The target was the purine-binding chemotaxis protein CheW from Acidobacteriota.

Target sequence: MAIKNNNQAKQVADTSRKHLIFSLGDEEFGIQVLNIKEIIQMQEITAVPKTAVYVKGVINLRGQVIPVLDLSARFNLPQRQYTPHTCIVVVRLATSMGERLIGAVADGVSEVLSISEEDIEPSPDFGNGASVPYLLGMAKVRGKVKLLLDTDKVFYIEASQEIN

Starting minibinder sequence: GVEVNYNPETGEVTFTVVEDEDGDGEIFDVEVLVDTKKSSWEMRSKLTLREAEELAEKLSELYLDKIDNFVIVVKRDNGIVRMYSPPDN

The predicted pose of the binder on its target:
Amino acid sequence: MAIKNNNQAKQVADTSRKHLIFSLGDEEFGIQVLNIKEIIQMQEITAVPKTAVYVKGVINLRGQVIPVLDLSARFNLPQRQYTPHTCIVVVRLATSMGERLIGAVADGVSEVLSISEEDIEPSPDFGNGASVPYLLGMAKVRGKVKLLLDTDKVFYIEASQEIN
Amino acid sequence: GVEVNYNPETGEVTFTVVEDEDGDGEIFDVEVLVDTKKSSWEMRSKLTLREAEELAEKLSELYLDKIDNFVIVVKRDNGIVRMYSPPDN
């Protein structure tokens, strides 16, 4: 029996430095890879009445009904047509009631990047002292800005909008 | 197949791929991130999808006992093809 591959592990200080880069239109966003359950092909999403505009609806993931968010609507970005690159990024969130899965439509997913804390600039002041509550910061990678999201805040669904 | 090794003194996780019969699948660049009870580790390898899936199964056997989290990212030149993570609770 021959060993085909024997990798070397590299100890790292914090695996939270790895971010999945995805796109919404012309904008690139990052979320921490360790929060991601899986990436699935775009499928029909069942709309649910009387939910916020940022709730696209629900899907059935292996028998589990999970909500899917429209992050373009949440960020006040233009809606775009689906393409073969469109996918659903499913994240896991820890709650007091246990683990919860929530999806979001992405126009595409491109890469996983290691982004050091020192390379993350704080969210800029947009006037009136307002901040974007779900933005951890920004990082410039190869000349392009990545908007790094706080996964817990971005995927948070207010109690009146929860889907069971 | 795939064998996963855990060092309880350091928290290091490694794996080896033992040569199988020529079942010749496409080879992908794979990145593996593991948080153990003691430390965090990153590994890079070149695997088929079946090998990545088996790695995920083996890491899942260690989940909650030896490791707190893992993710396996399967890449192709222009993006991410697959990701594996721990099983649901």

Every structure and binding outcome described here was predicted by computation, and none was measured.

## Mutant 1

Binder Glu12, which rested against target Ala9, was changed to Lys, and Val81, a loop residue with no stable target contact, to Pro. Predicted binding was much stronger, and this mutant became the parent sequence. Pro81 packed against target Val109, while Lys12 only grazed target Asn7 and Ala9. Binder Ile80 also shifted from target Glu111 to Ile39. Proline may have stiffened the loop while adding a nonpolar contact, but neither edit was tested alone.

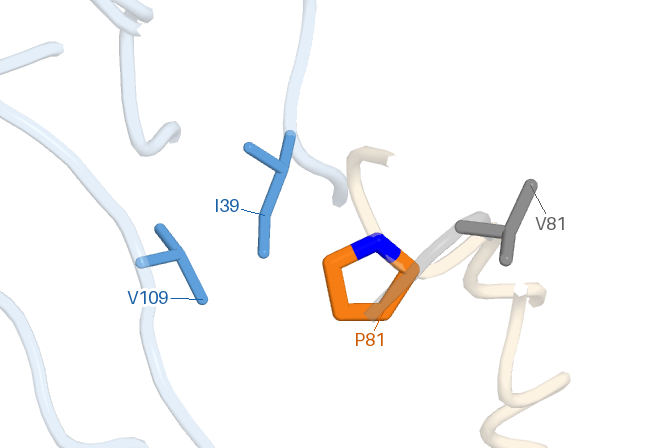
Val81 to Pro beside target Ile39 and Val109, with the old side chain in gray, the new one in orange and target residues in blue. Here and below, any dashes link polar atoms that lie close in one sampled model; the text counts only contacts that most of the models share.

## Mutant 2

The edits were Thr16 to Ile and Glu31 to Lys. Thr16 had brushed target Lys4 and Asn5, and Glu31 had formed a salt bridge with target Lys18. Predicted binding became much weaker, and the mutant could not be placed reliably on the target. Putting a positive charge opposite that lysine probably turned attraction into repulsion, although Ile16 may also have contributed.

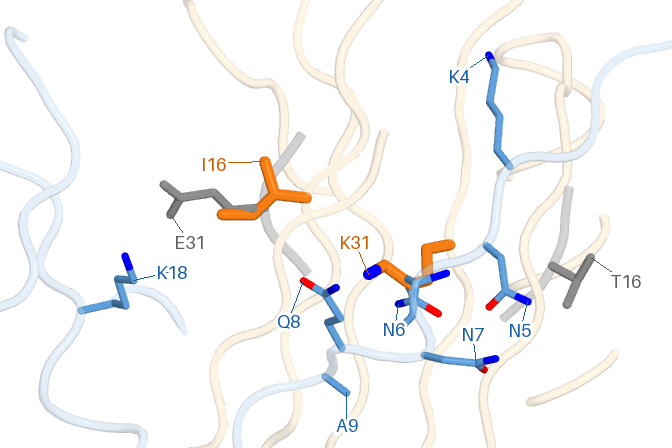
Glu31 to Lys and Thr16 to Ile, overlaid on the parent pose, with target Lys4 through Ala9 and Lys18.

## Mutant 3

Binder Val13, in slight contact with target Ala9, was changed to Phe, and Phe70, in slight contact with target Leu34 and Arg92, to Arg. The result was much weaker predicted binding, with no dependable model of the complex. Because both strand residues were marginal to the interface, the added bulk or charge may have disturbed the binder's own fold.

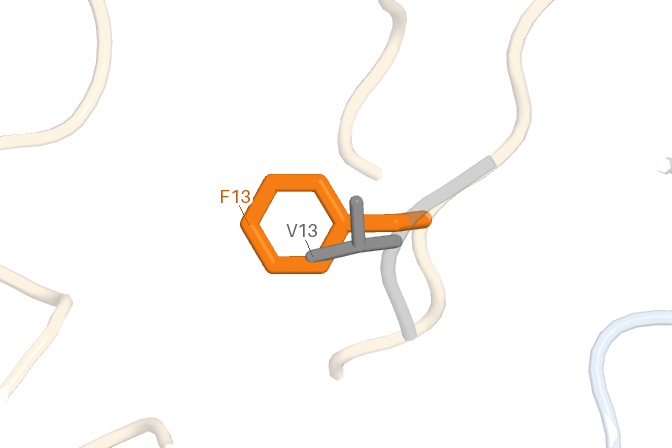
Val13 to Phe, overlaid on the parent pose, with no target residue near enough to draw.

## Mutant 4

This mutant combined Glu51 to Arg with Val73 to Tyr. Glu51, in the binder's helix, had formed a salt bridge with target Lys4, while Val73, on strand 5, had scarcely reached target Val33 and Val112. Predicted binding was stronger, and both edits entered the parent sequence. Tyr73 packed against target Leu20 and Val112, and binder Ser85 and Pro86 gained hydrogen bonds to target Arg92. Arg51 had no lasting partner. The larger ring plausibly covered a hydrophobic patch well enough to outweigh the lost salt bridge, though the edits were not separated.

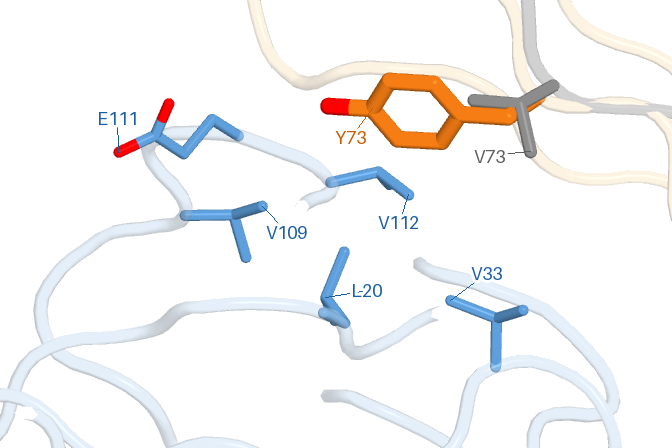
Val73 to Tyr among target Leu20, Val33, Val109, Glu111 and Val112.

## Mutant 5

Binder Tyr73, lying against target Leu20 and Val112, was changed to Asn, and the terminal Asn89, which skimmed target Glu99, to Lys. Binding was predicted to be much weaker. Asn73 kept only a faint contact with target Val112, and Lys89 formed no salt bridge with target Glu99. A short polar side chain was probably a poor substitute for the ring on this largely nonpolar surface.

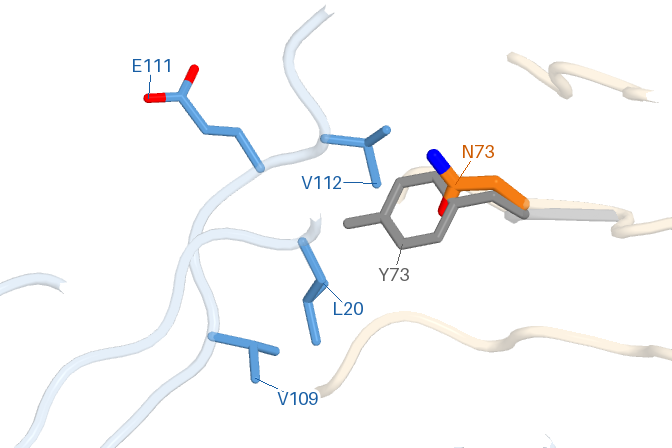
Tyr73 to Asn with target Leu20, Val109, Glu111 and Val112.

## Mutant 6

Both edits, Ser39 to Gly and Arg44 to Asn, lay on binder strand 4. Ser39 had lightly touched target Gln11, and Arg44 had no persistent contact. Predicted binding was essentially unchanged, so the parent sequence was retained. Gly39 still grazed target Gln11, and Asn44 just reached target Asn6. Neither original side chain appeared to contribute much to the interface.

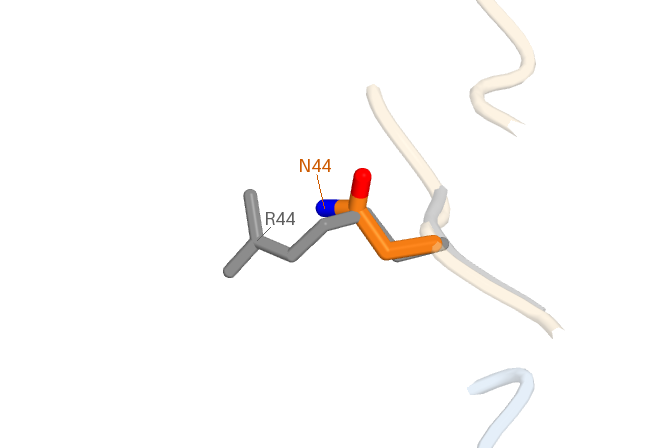
Arg44 to Asn, with no target residue within drawing distance.

## Mutant 7

The edits were Glu19 to Asp, Lys75 to Arg, Ile80 to Thr and Tyr84 to Phe. In the binder's loops, Glu19 had brushed target Met1 and Ala2, and Ile80 had packed against target Gln41 and Cys87; the other two had no stable contact. Predicted binding weakened. Asp19 lost touch with the target, and Thr80 lay against target Ile39 and Ile40. Arg75 only grazed target Ser110 and Glu111, as Phe84 did target Lys37. The smaller, more polar threonine may have packed less well, but the cost could not be assigned to one edit.

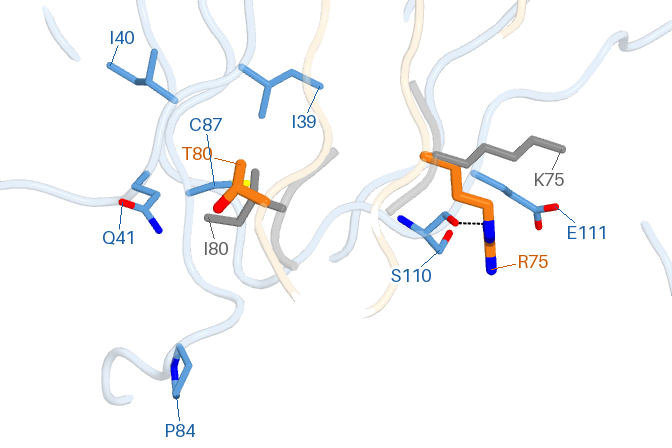
Ile80 to Thr and Lys75 to Arg, with target Ile39, Ile40, Gln41, Cys87, Ser110 and Glu111.

## Mutant 8

This mutant carried Val13 to Leu, Thr14 to Ile, Glu19 to Arg and Glu31 to Tyr. The first three positions had made glancing contacts with the target's N-terminal segment, while Glu31 had paired with target Lys18. Predicted binding was much weaker than for the parent sequence. Tyr31 leaned on target Val112 instead, Leu13 stayed in slight contact with target Ala9, and Ile14 and Arg19 held no steady contact. As in mutant 2, losing the salt bridge was a likely contributor.

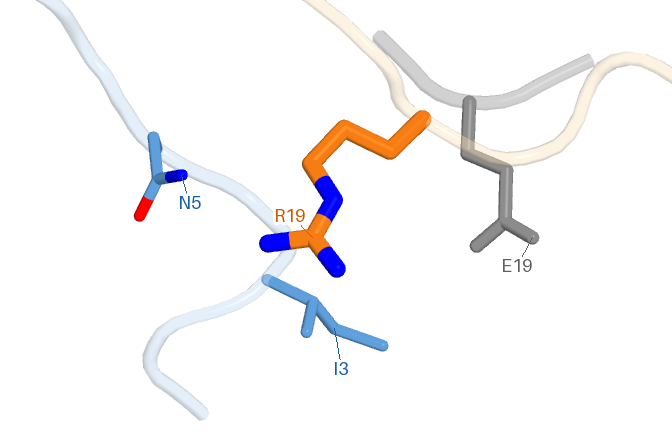
Glu19 to Arg near target Ile3 and Asn5, with the parent binder overlaid on the mutant's pose.

## Mutant 9

Binder Phe15, which skimmed target Asn6, was changed to His, and Glu19, at the edge of target Met1 and Ala2, to Met. The pair gave weaker predicted binding. His15 nevertheless packed against and hydrogen-bonded to target Asn7, and the backbone of Met19 bonded to that of target Ile3. These added contacts did not explain the decline.

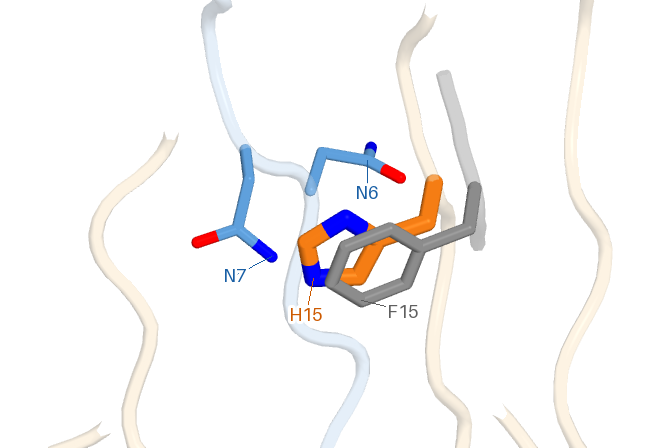
Phe15 to His beside target Asn6 and Asn7.

## Mutant 10

The edits were Leu33 to Ala and Trp41 to Asp. Leu33 had packed against target Lys18, and Trp41 had lain along target Ala9, Lys10 and Gln11. Predicted binding weakened sharply, and no reliable bound arrangement emerged. Both edits removed nonpolar surface, which probably left the target's extended N-terminal segment with too little support.

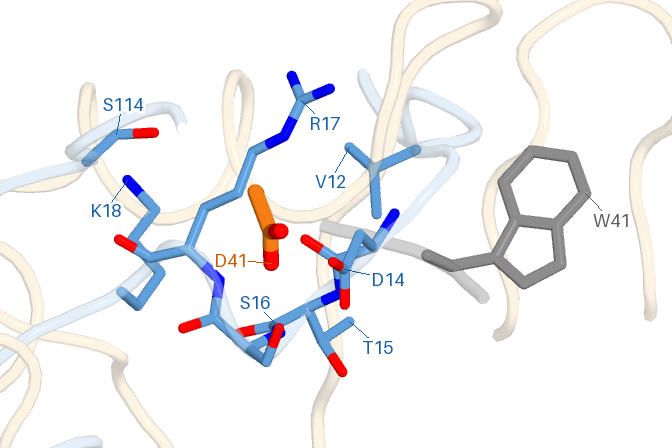
Trp41 to Asp, overlaid on the parent pose, with target Val12, Asp14 through Lys18, and Ser114.

## Mutant 11

Here Val17 to Glu and Glu19 to Asp were combined with Val71 to Arg and Asp88 to Ser. Val17 had packed against target Lys4, and Val71 against target Leu34. Glu19 had grazed the target's N terminus, and Asp88 had formed a salt bridge with target Lys37. Much weaker predicted binding followed, and the binder's placement was uncertain. Charging two nonpolar packing sites or removing the salt bridge could each have been responsible.

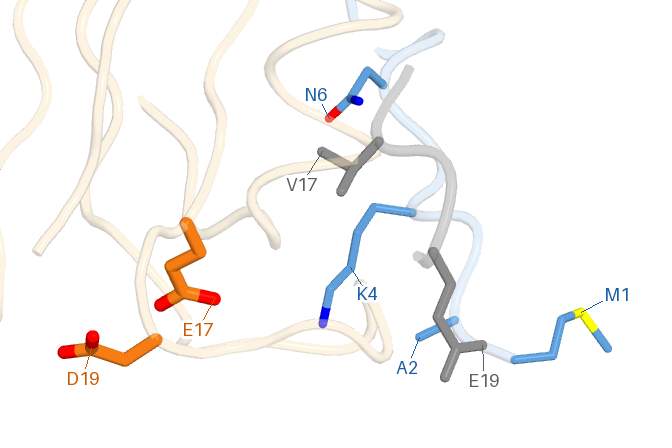
Val17 to Glu and Glu19 to Asp, overlaid on the parent pose, with target Met1, Ala2, Lys4 and Asn6.

## Mutant 12

Binder Glu19, in slight contact with target Met1 and Ala2, was changed to Asp, and Tyr73, seated on target Leu20 and Val112, to Phe. Predicted binding was weaker. Phe73 kept those partners and added target Val109 and Glu111, while Asp19 made a backbone hydrogen bond with target Ile3. However, binder Ser85 no longer packed against target Lys37, and Pro86 lost its hydrogen bond to that lysine. This loosening, the missing tyrosine hydroxyl or the shorter acid may have offset the extra packing.

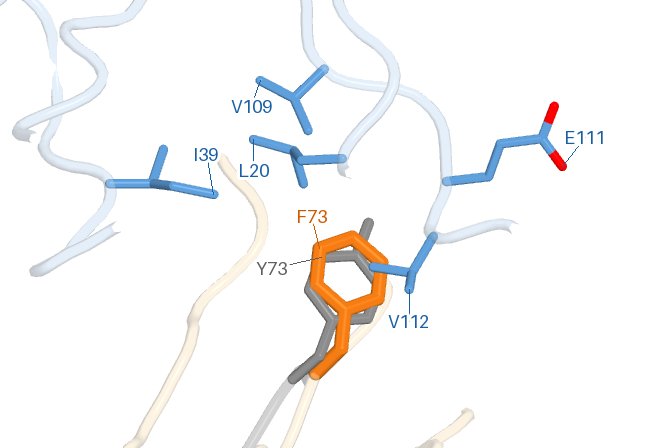
Tyr73 to Phe among target Leu20, Ile39, Val109, Glu111 and Val112.

## Mutant 13

The edits were Asp22 to Glu, Ser40 to Thr, Glu42 to Gln and Val71 to Ile. Ser40 and Glu42 had paired with the backbone of target Val12 and Lys10, respectively, and Glu42 had also formed a salt bridge with target Lys18. Val71 had rested on target Leu34, and Asp22 had no stable contact. Binding was predicted to be far weaker. The backbone pairing survived, Thr40 and Gln42 both packed against target Val12, and Ile71 moved to target Val33, while Glu22 stayed unengaged. Neutral Gln42 could not keep the salt bridge, which was a plausible, though not isolated, cause.

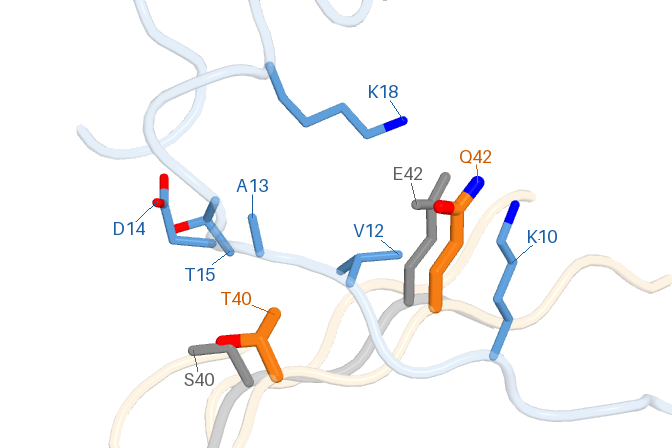
Ser40 to Thr and Glu42 to Gln, with target Lys10, Val12 through Thr15, and Lys18.

## Mutant 14

This mutant carried Val18 to Tyr, Ser39 to Gly, Arg51 to Glu and Val71 to Tyr. Val18 and Arg51 had lacked steady contacts, Ser39 had brushed target Gln11, and Val71 had packed against target Leu34. Predicted binding strengthened, and all four edits passed into the parent sequence.

Tyr18 lay against target Met1 and Ile3, Tyr71 met target Lys18 and Val33, and Glu51 restored the salt bridge with target Lys4. Binder Phe15 also gained a backbone hydrogen bond with target Asn7, and Thr16 packed against target Ile3. Gly39 remained marginal, as in mutant 6. The longer reach of the rings and the recovered charge pair may all have helped.

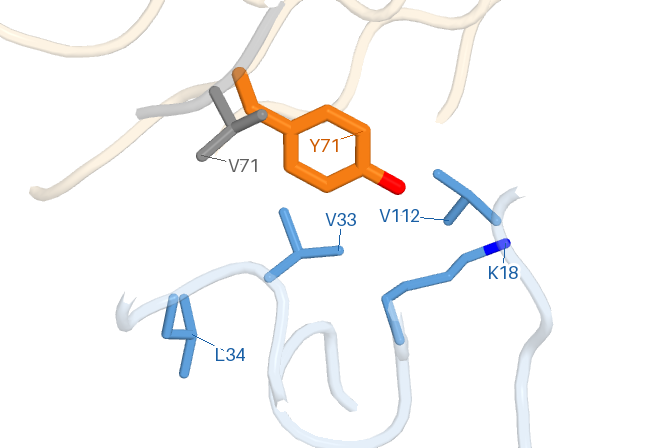
Val71 to Tyr with target Lys18, Val33, Leu34 and Val112.

## Mutant 15

Binder Trp41, spanning target Ala9 through Gln11, was changed to Phe, and Asp88, the salt-bridge partner of target Lys37, to Ala. Predicted binding was much weaker, and the complex could not be modelled with confidence. The smaller ring may have covered too little of the target strand, but the lost charge pair could equally have been responsible.

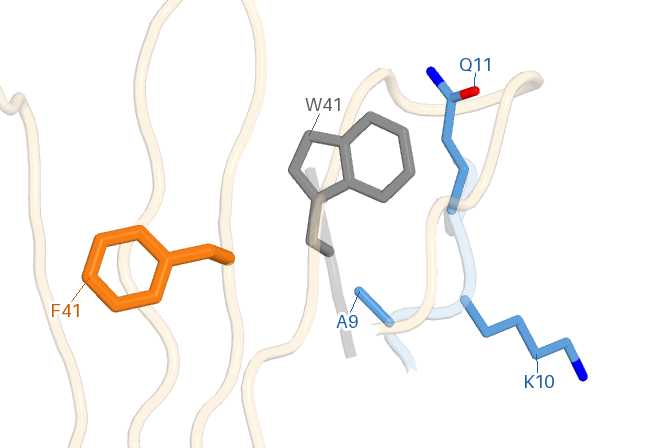
Trp41 to Phe, overlaid on the parent pose, with target Ala9, Lys10 and Gln11.

## Final design and interface preferences

Mutant 14 was the best design overall, with a confidently modelled interface and much stronger predicted binding than the start. Its net edits were Glu12 to Lys, Val18 to Tyr, Ser39 to Gly, Val71 to Tyr, Val73 to Tyr and Val81 to Pro.

Final sequence: GVEVNYNPETGKVTFTVYEDEDGDGEIFDVEVLVDTKKGSWEMRSKLTLREAEELAEKLSELYLDKIDNFYIYVKRDNGIPRMYSPPDN

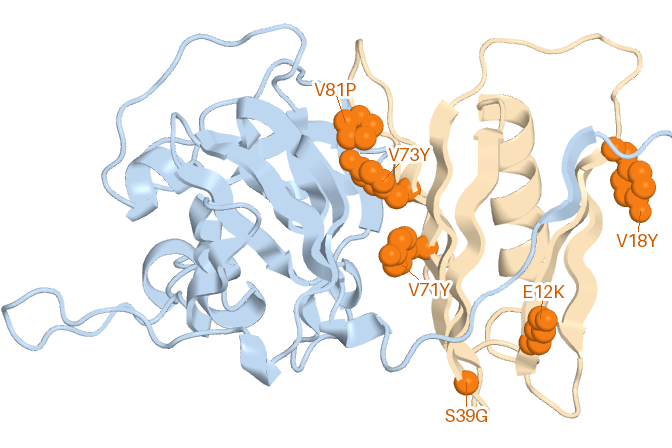
The final complex, with the target in pale blue, the binder in pale orange and side chains that differ from the start as orange spheres.

The predictions favored a binder whose strands paired with the backbone of the target's N-terminal segment, here through Phe15, Val17, Ser40 and Glu42, with nonpolar support from Tyr18, Leu33 and Trp41. They also favored acidic side chains opposite the target's lysines: binder Glu31 and Glu42 at target Lys18, Asp88 at target Lys37 and, less critically, Glu51 at target Lys4. Over the hydrophobic surface formed by target Leu20, Val33, Val109 and Val112, the preferred combination was tyrosine at binder positions 71 and 73 with proline at 81.

Because edits always came in groups, preferences at single positions remained inferences. The predictions disfavored mutants that neutralized or reversed the acids at binder positions 31, 42 or 88, shrank Trp41 or Tyr73, or put charges at nonpolar strand positions 17, 70 or 71. Every mutant that replaced binder Glu19 also had weaker predicted binding, even when it gained contacts.